# Fitting a nanobody to a bacterial hemerythrin domain

How does a protein grip a surface where charged, polar and oily groups sit side by side? Covering an aromatic ring can be favorable, but covering the arginine next to it strips away water that something must replace. That is the problem at this site on a bacterial hemerythrin HHE cation binding domain-containing protein, where helices and loops bring arginines, histidines and glutamines together with a tryptophan.

The binder is a nanobody, with binding loops CDR1, CDR2 and CDR3. Each candidate is made from the best design so far, called the parent, and compared with it. All structures here are computed, and the verdicts come from predictions about the interface, not from affinity measurements.

The target sequence: MTPGPRGRGGHGLDPERRARHRHDQSVFHRLLERHDAIQRQREVLDNGIRTLTTSADPEVVALLHDHVPAMHQRLEEGFALRRWDPLYVEIFAHRQQLRMAIELLEDGVRVEETSDDLWVVRLIQAHGTAVDAFVAHGHEAAGQPSPMPGEGKD

The starting nanobody: EVQLVESGGGLVKPGGSLRLSCAASGRGFSLYFLAWFRQAPGKEREFVSAILYHGRTFYADSVKGRFTISRDNAKNSLYLQMNSLRAEDTAVYYCAAVLYADYLDDEEDFDYWGQGTLVTVSS

The predicted pose of the binder on its target:
Amino acid sequence: MTPGPRGRGGHGLDPERRARHRHDQSVFHRLLERHDAIQRQREVLDNGIRTLTTSADPEVVALLHDHVPAMHQRLEEGFALRRWDPLYVEIFAHRQQLRMAIELLEDGVRVEETSDDLWVVRLIQAHGTAVDAFVAHGHEAAGQPSPMPGEGKD
Amino acid sequence: EVQLVESGGGLVKPGGSLRLSCAASGRGFSLYFLAWFRQAPGKEREFVSAILYHGRTFYADSVKGRFTISRDNAKNSLYLQMNSLRAEDTAVYYCAAVLYADYLDDEEDFDYWGQGTLVTVSS
């Protein structure tokens, strides 16, 4: 195997952030590969969503326990992900108006995402639908931009 | 695992056109994010264009409107049609692939790379 060409990315990530990014992306990839082992319930709230994501496979539970808190921390830091996905771009632009509460469970994770801002509530609810699609379809869904609020209603 | 081989590079005059091809081998080609990057002499490699799973496309501002990326999943091939070529388009062009990336324009997020094909735009 020949190593690919080398160059420097234009994103300004220091080595620690690059390592975190590669780890987080790897975990997400593995969850997408195992999407059929994940169960998810989503409750729509007036001000957000509440979700329960579980698995009978302890390996998948460990991935969820890594992934969900890591995504929360990235949101808090403004350490963007899915930069080609307009829904995620908008979510990160409004990150300070989004609250996320995470409870790790023996078989999964419970998350509550809320906001006092009506537009951010709509973004949160659209995000919940996008994650439902990732769980249902894995890489097939994750490889597409997510619908913005108001898109995909018909 | 995917192997990529570019072809179609060459010498072309300003204003001309050229079509690059990237032949892929390996499983699951249709699910890969695919991209073209380029590297001019003495410069860092830069993003040119990407195409996602179901054909959604992205372009660097410098090539938008002139270059068209496309994929043919039945032939395991990626293409870059380059029109209205300019001297600043002179570079080695690389195809790249990954199952998932957060940053389409970050070369470090792509796992598989071709050897590159040289495009020279010269009057």

Residues are numbered sequentially along each chain, without an antibody numbering scheme. All mutations are in the nanobody.

## An aromatic position in CDR3

What happens when a CDR3 tyrosine becomes glutamine, in Y103->Q? The mutation is predicted to be strongly deleterious. In the parent, Y103 rests against target H21, A80 and R83, and hydrogen bonds to target R74 and the backbone of A80. Glutamine keeps the backbone bond and still lies against H21 and R83, but loses the bond to R74 and the packing on A80. A flexible amide apparently cannot replace a broad ring that holds a hydroxyl at its tip.

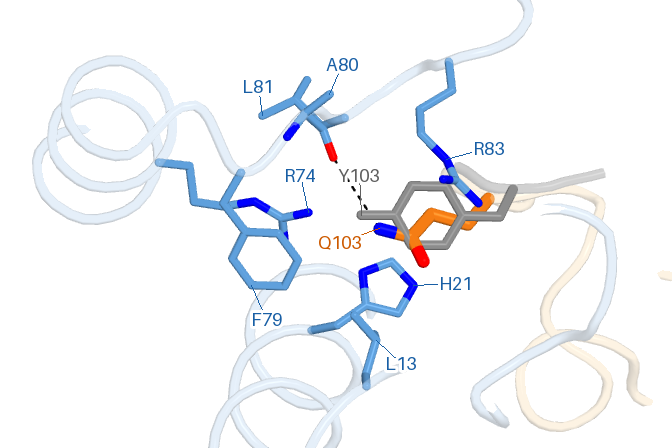
Y103->Q, with the old side chain in gray, the new one in orange, and target residues including H21, R74, A80 and R83 in blue. Here and below, any dashes link polar atoms that lie close in one sampled model; a bond that most other predictions lack is treated as absent in the text.

How does a hydrophobic replacement, Y103->L, fare? It too is predicted to be strongly deleterious. The candidate has no reliable modelled placement on the target, so there are no new contacts to inspect. Leucine lacks both the ring and the hydroxyl, and the result suggests that oiliness alone is insufficient here. Y103 stays.

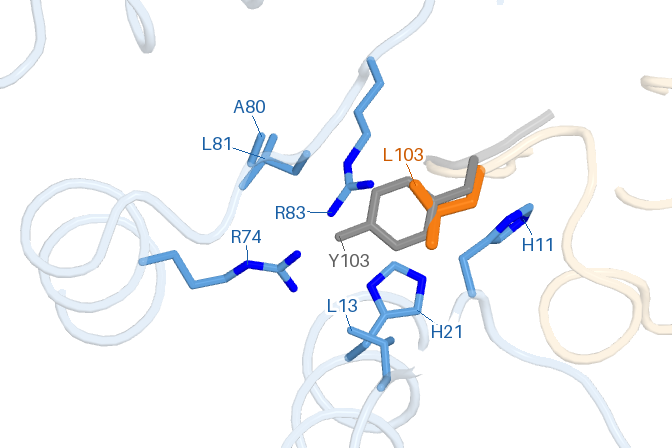
Y103->L, shown with target residues including H21, R74, A80 and R83.

## The CDR2 side of the interface

What does a larger ring do in CDR2, with F58->W? The prediction is neutral, and the parent is kept. Binder F58 lies against target W84. Tryptophan preserves that contact and also reaches target G4 and P5 as the nanobody shifts position, but touching more surface brings no evident advantage.

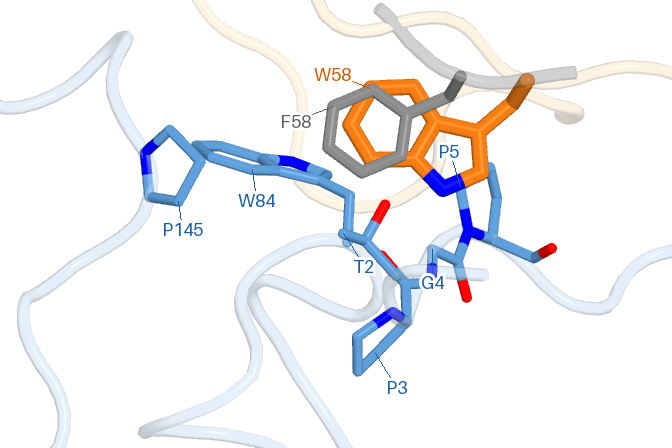
F58->W, with target G4, P5, W84 and P145 among the residues drawn.

What about exchanging a CDR2 ring for a branched chain, Y53->L? This is predicted to be beneficial, and the candidate becomes the parent. Tyrosine packs against target E140, while leucine meets both E140 and G143. The pose adjusts, bringing binder L31 against target E140 and binder D109 into a salt bridge with target R18. The gain may owe more to removing a bulky ring, letting the nanobody settle differently, than to leucine's own contacts.

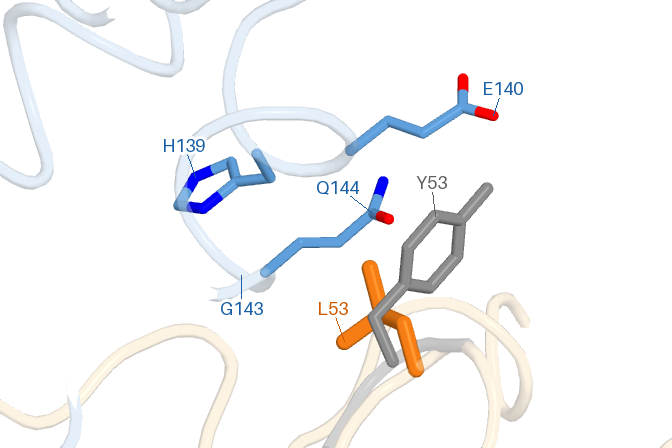
Y53->L beside target H139, E140, G143 and Q144.

How do H54->G and R56->D behave together in the same loop? The pair is predicted to be beneficial, and both mutations are carried forward. Binder H54 packs against target Q144 and hydrogen bonds to it, whereas glycine only grazes it. At position 56 the trend reverses: arginine hardly reaches target P145, but aspartate sits against it. Less bulk and a more negative charge may suit this arginine-rich target, though neither mutation can be credited separately.

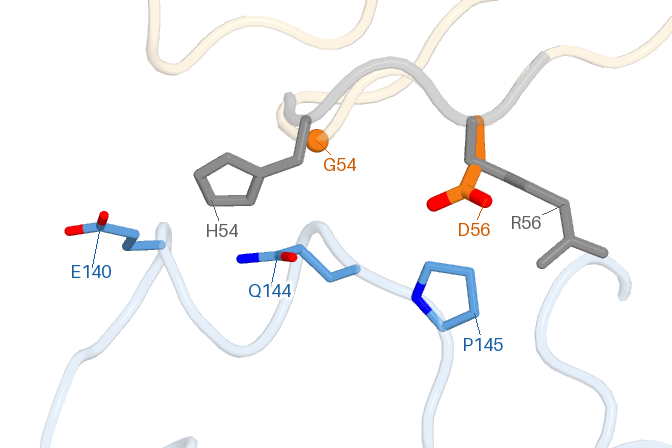
H54->G and R56->D with target E140, Q144 and P145.

## Acidic side chains in the loops

Does it matter if CDR3 gives up a charge through E107->S? The change is predicted to be neutral, so E107 remains. Neither glutamate nor serine makes a lasting contact with the target, which fits a position with little role in recognition.

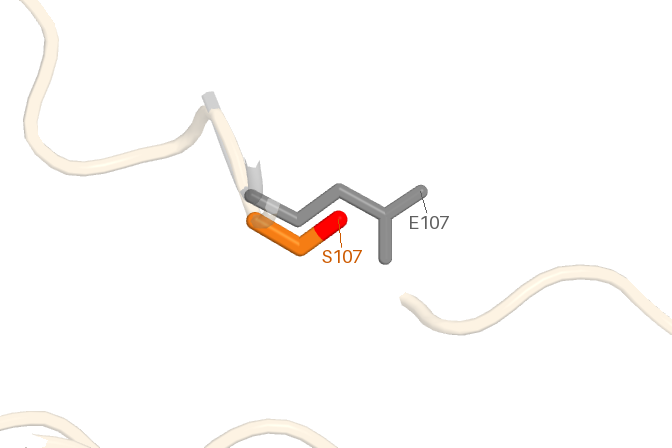
E107->S, with no target residue near enough to be drawn.

And if a nearby CDR3 acid turns hydrophobic, in D105->L? Here the prediction is strongly deleterious. The parent's D105 only brushes target H11 and R83, and the leucine candidate cannot be placed with confidence. Such light contacts do not explain so large an effect. Aspartate might support the loop's shape or offer electrostatic attraction to R83.

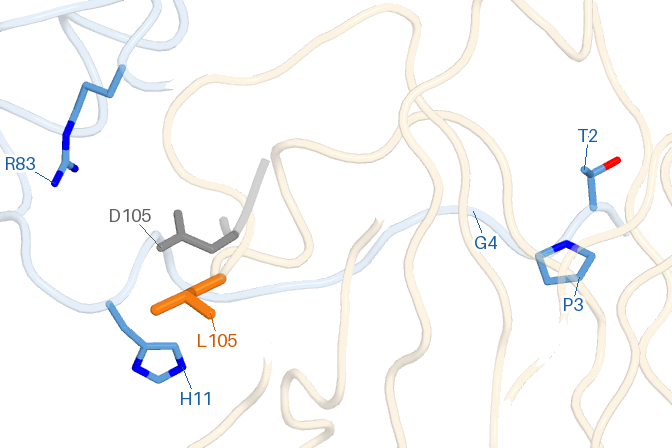
D105->L, shown with target residues including H11 and R83.

What follows from combining D56->G in CDR2 with E108->R in CDR3? This candidate is predicted to be strongly deleterious. Glycine gives up the contact with target P145. Binder E108 forms salt bridges with target R18 and R22, while its replacement puts a positive charge near R18 and hydrogen bonds to the backbone of target G10. The bridge from binder D106 to R18 also disappears. Charge repulsion is a plausible cause, but the effects of the two mutations cannot be separated.

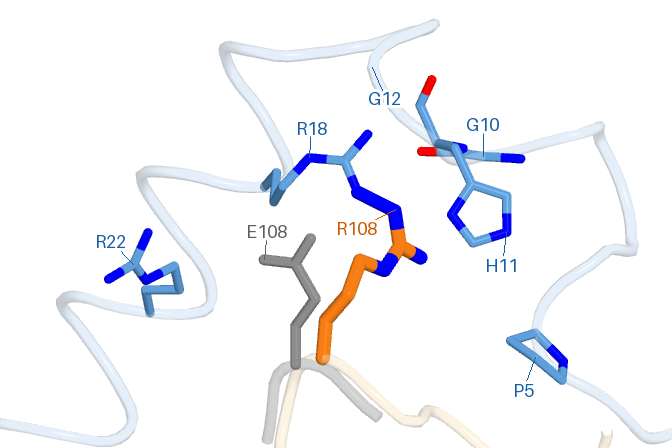
E108->R, with target G10, R18 and R22 among the residues drawn.

## Along the target's helices and neighboring loops

How does the interface respond to a lysine in CDR3, L99->K? The predicted effect is neutral, and leucine is retained. In the parent it packs against target H139, which lysine scarcely touches. That packing seems dispensable, and a positive charge appears tolerable at this spot.

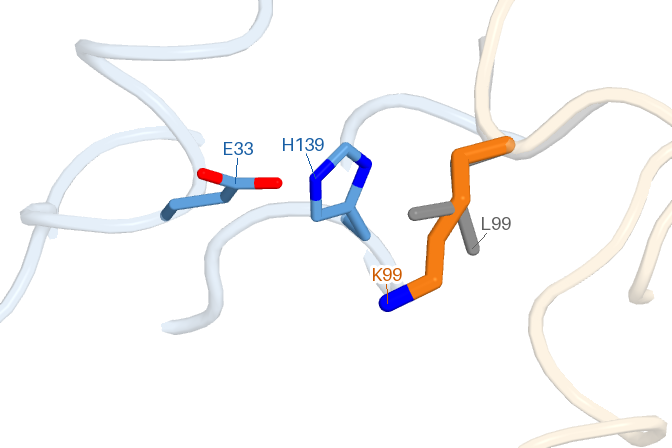
L99->K near target E33 and H139.

What if the next residue becomes an acid, through Y100->D? The mutation is predicted to be strongly deleterious. Binder Y100 nestles among target Q25, F28, H29, R82, W84 and A142, and hydrogen bonds to R82. Aspartate makes a salt bridge with R82 and still meets F28 and H29, but the rest of that packing is lost. Pairing charges probably cannot repay the loss of a ring that spans helix and loop residues of the target.

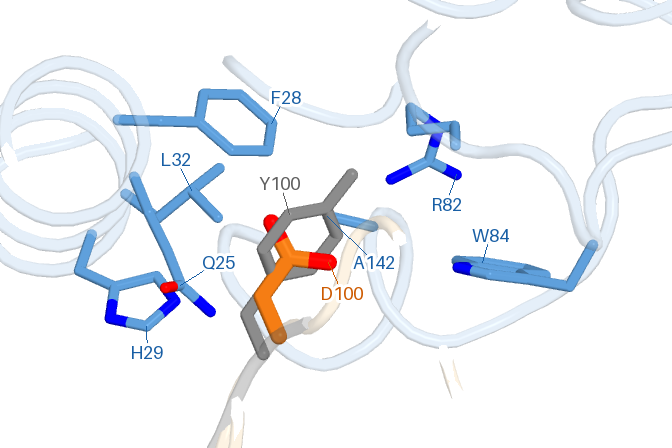
Y100->D among target residues including Q25, F28, H29, R82 and W84.

Back in CDR2, what does G54->S do? It comes out neutral in the prediction, and glycine stays. Serine restores packing against target Q144, which glycine only skims. Contact with that glutamine seems to count for little.

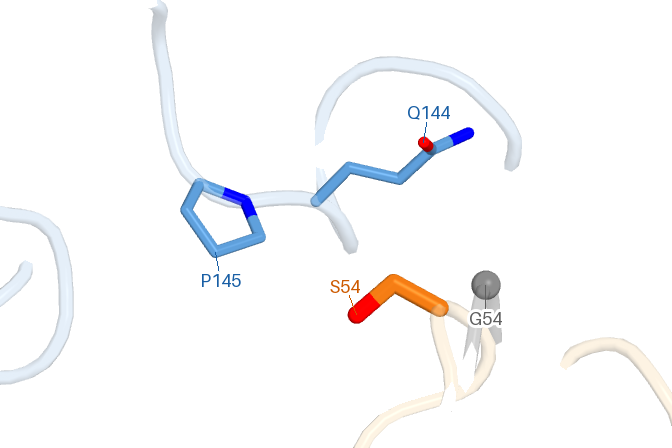
G54->S next to target Q144 and P145.

What is the effect of lengthening a CDR3 acid by one carbon, D109->E? The mutation is predicted to be beneficial and joins the parent. Aspartate hydrogen bonds to target H21, while glutamate bonds to both H21 and Q25, a turn apart on the helix. Nearby, binder D102 now bonds to Q25 through its side chain instead of its backbone. The extra reach probably improves this polar network while preserving the charge.

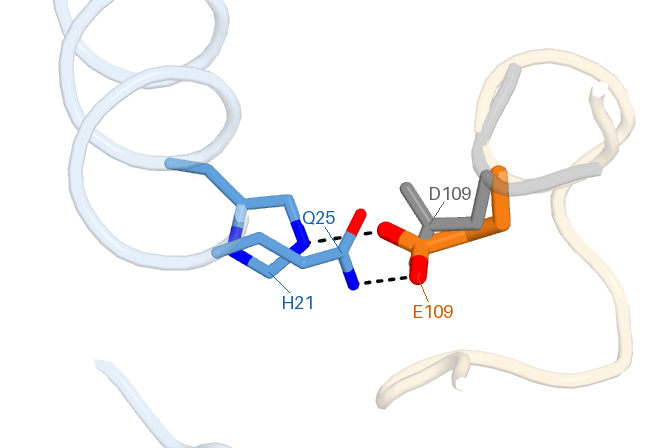
D109->E with target H21 and Q25.

How does a longer, polar side chain fare elsewhere in CDR3, with A101->Q? A strongly deleterious effect is predicted. Binder A101 uses its backbone to hydrogen bond with target W84. Glutamine instead bonds to target H21 and Q25, and the nanobody moves: binder L52 loses target W84 and P145, and binder F33 loses target G143. Alanine's small size probably lets all three loops seat together, so the new bonds come at a cost across the interface.

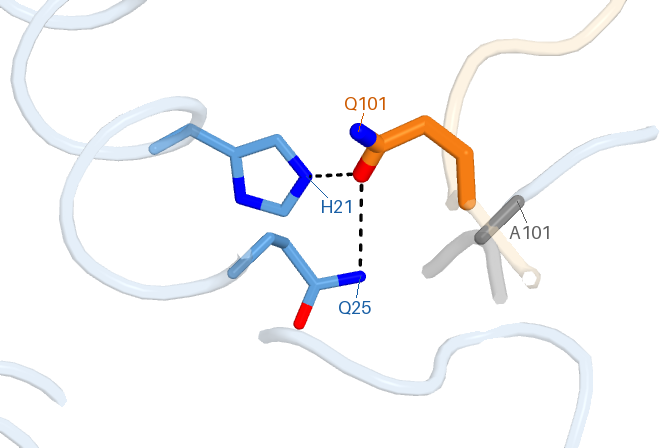
A101->Q beside target H21 and Q25.

## Around the hydrophobic patch and the charged rim

What comes of pairing F58->H in CDR2 with D111->S in CDR3? Together they are predicted to be neutral, and neither is adopted. Histidine lies against target W84 as phenylalanine does, although binder L52 loses contact with target P145. Position 111 has no persistent contact in either form. Every ring tried at position 58 keeps the contact with W84, which may explain its tolerance.

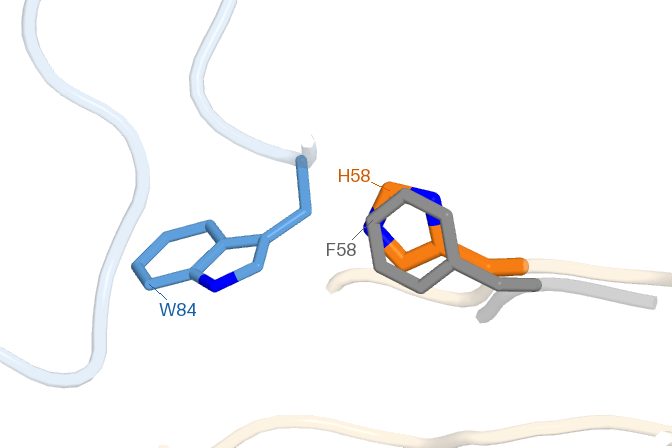
F58->H alongside target W84.

What about L52->N in CDR2 together with E109->W in CDR3? The combination is predicted to be strongly deleterious. Leucine's packing on target W84 and P145 dwindles to glancing contact with asparagine. Tryptophan lies against target R18, H21 and R22, but gives up glutamate's hydrogen bonds to H21 and Q25, and binder D102 loses its bond to Q25 as well. One mutation makes an oily contact polar and the other makes a polar contact oily, so either or both could be responsible.

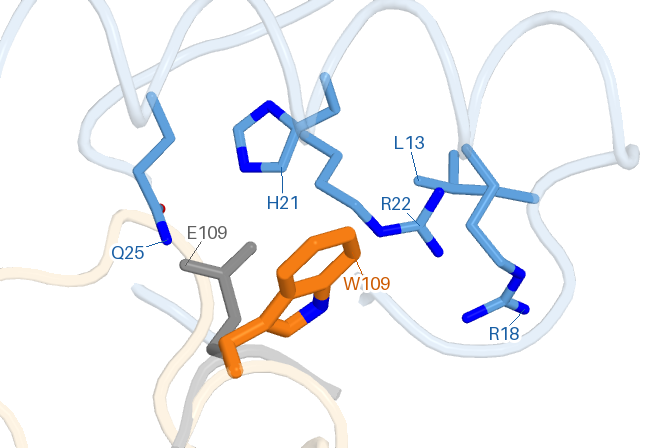
E109->W with target L13, R18, H21, R22 and Q25.

Does shortening a CDR3 acid, E108->D, make a difference? It is predicted to be neutral, leaving the parent in place. Glutamate packs against target R18 and forms a salt bridge with target R22, whereas aspartate just brushes R18. That particular bridge appears optional, perhaps because a negative charge in the neighborhood is enough.

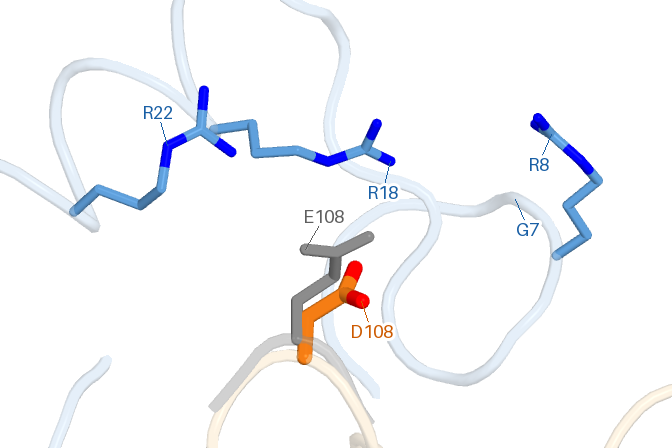
E108->D, shown with target G7, R8, R18 and R22.

What happens when a CDR2 side chain is removed, in L53->G? The predicted outcome is neutral, and leucine is kept. Its packing against target E140 and G143 gives way to a faint touch on G143. That glycine does about as well supports the idea that the earlier gain at this position comes from removing tyrosine.

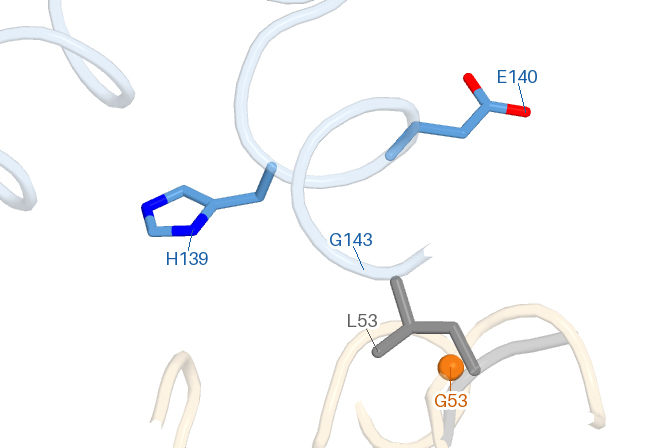
L53->G near target H139, E140 and G143.

## What this target asks of a binder

The best design in the series carries Y53->L, H54->G, R56->D and D109->E. Together these are predicted to be strongly beneficial relative to the start, and the interface is modelled with confidence.

Its sequence: EVQLVESGGGLVKPGGSLRLSCAASGRGFSLYFLAWFRQAPGKEREFVSAILLGGDTFYADSVKGRFTISRDNAKNSLYLQMNSLRAEDTAVYYCAAVLYADYLDDEEEFDYWGQGTLVTVSS

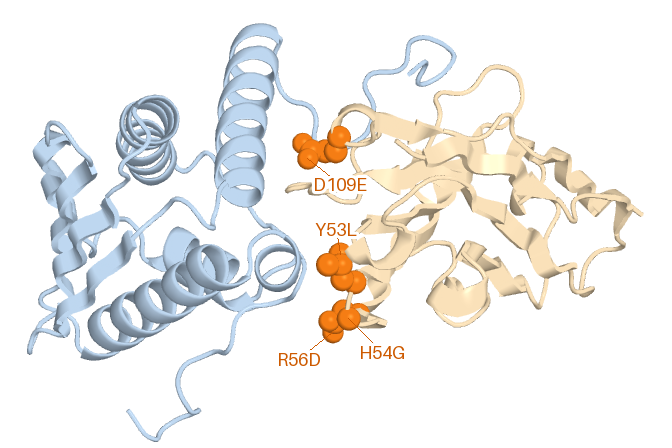
The whole final complex, with the target in pale blue, the nanobody in pale orange, and side chains that differ from the start as orange spheres.

The predictions favor a CDR3 built around two tyrosines. Binder Y100 lies among target F28, H29, R82 and W84, while binder Y103 links target H21, R74, A80 and R83. Between them, a small A101 appears to preserve the fit, and D102, never varied here, hydrogen bonds to target Q25 and the backbone of R82 and R83.

Around that core, they favor acids facing the target's basic and polar residues. In the final model, binder D105, D106 and E108 pair with target R83, R18 and R22 respectively. Either acid serves at position 108, but position 109 prefers glutamate, which reaches both target H21 and Q25.

Target W84 is covered by hydrophobic side chains from binder F33, L52, F58 and L104, with other rings accepted at 58. The neighboring part of CDR2 does well with leucine or glycine at 53, and with a small residue at 54 alongside aspartate at 56. Binder positions 99, 107 and 111 tolerate the mutations tried.

The predictions argue against giving up either core tyrosine, enlarging A101 or making D105 hydrophobic. With less certainty, since the evidence comes from paired mutations, they also discourage a positive charge at 108, glycine at 56, a polar residue at 52 and a bulky ring at 109. An added contact seems worthwhile only when the aromatic core and its surrounding acids stay in place.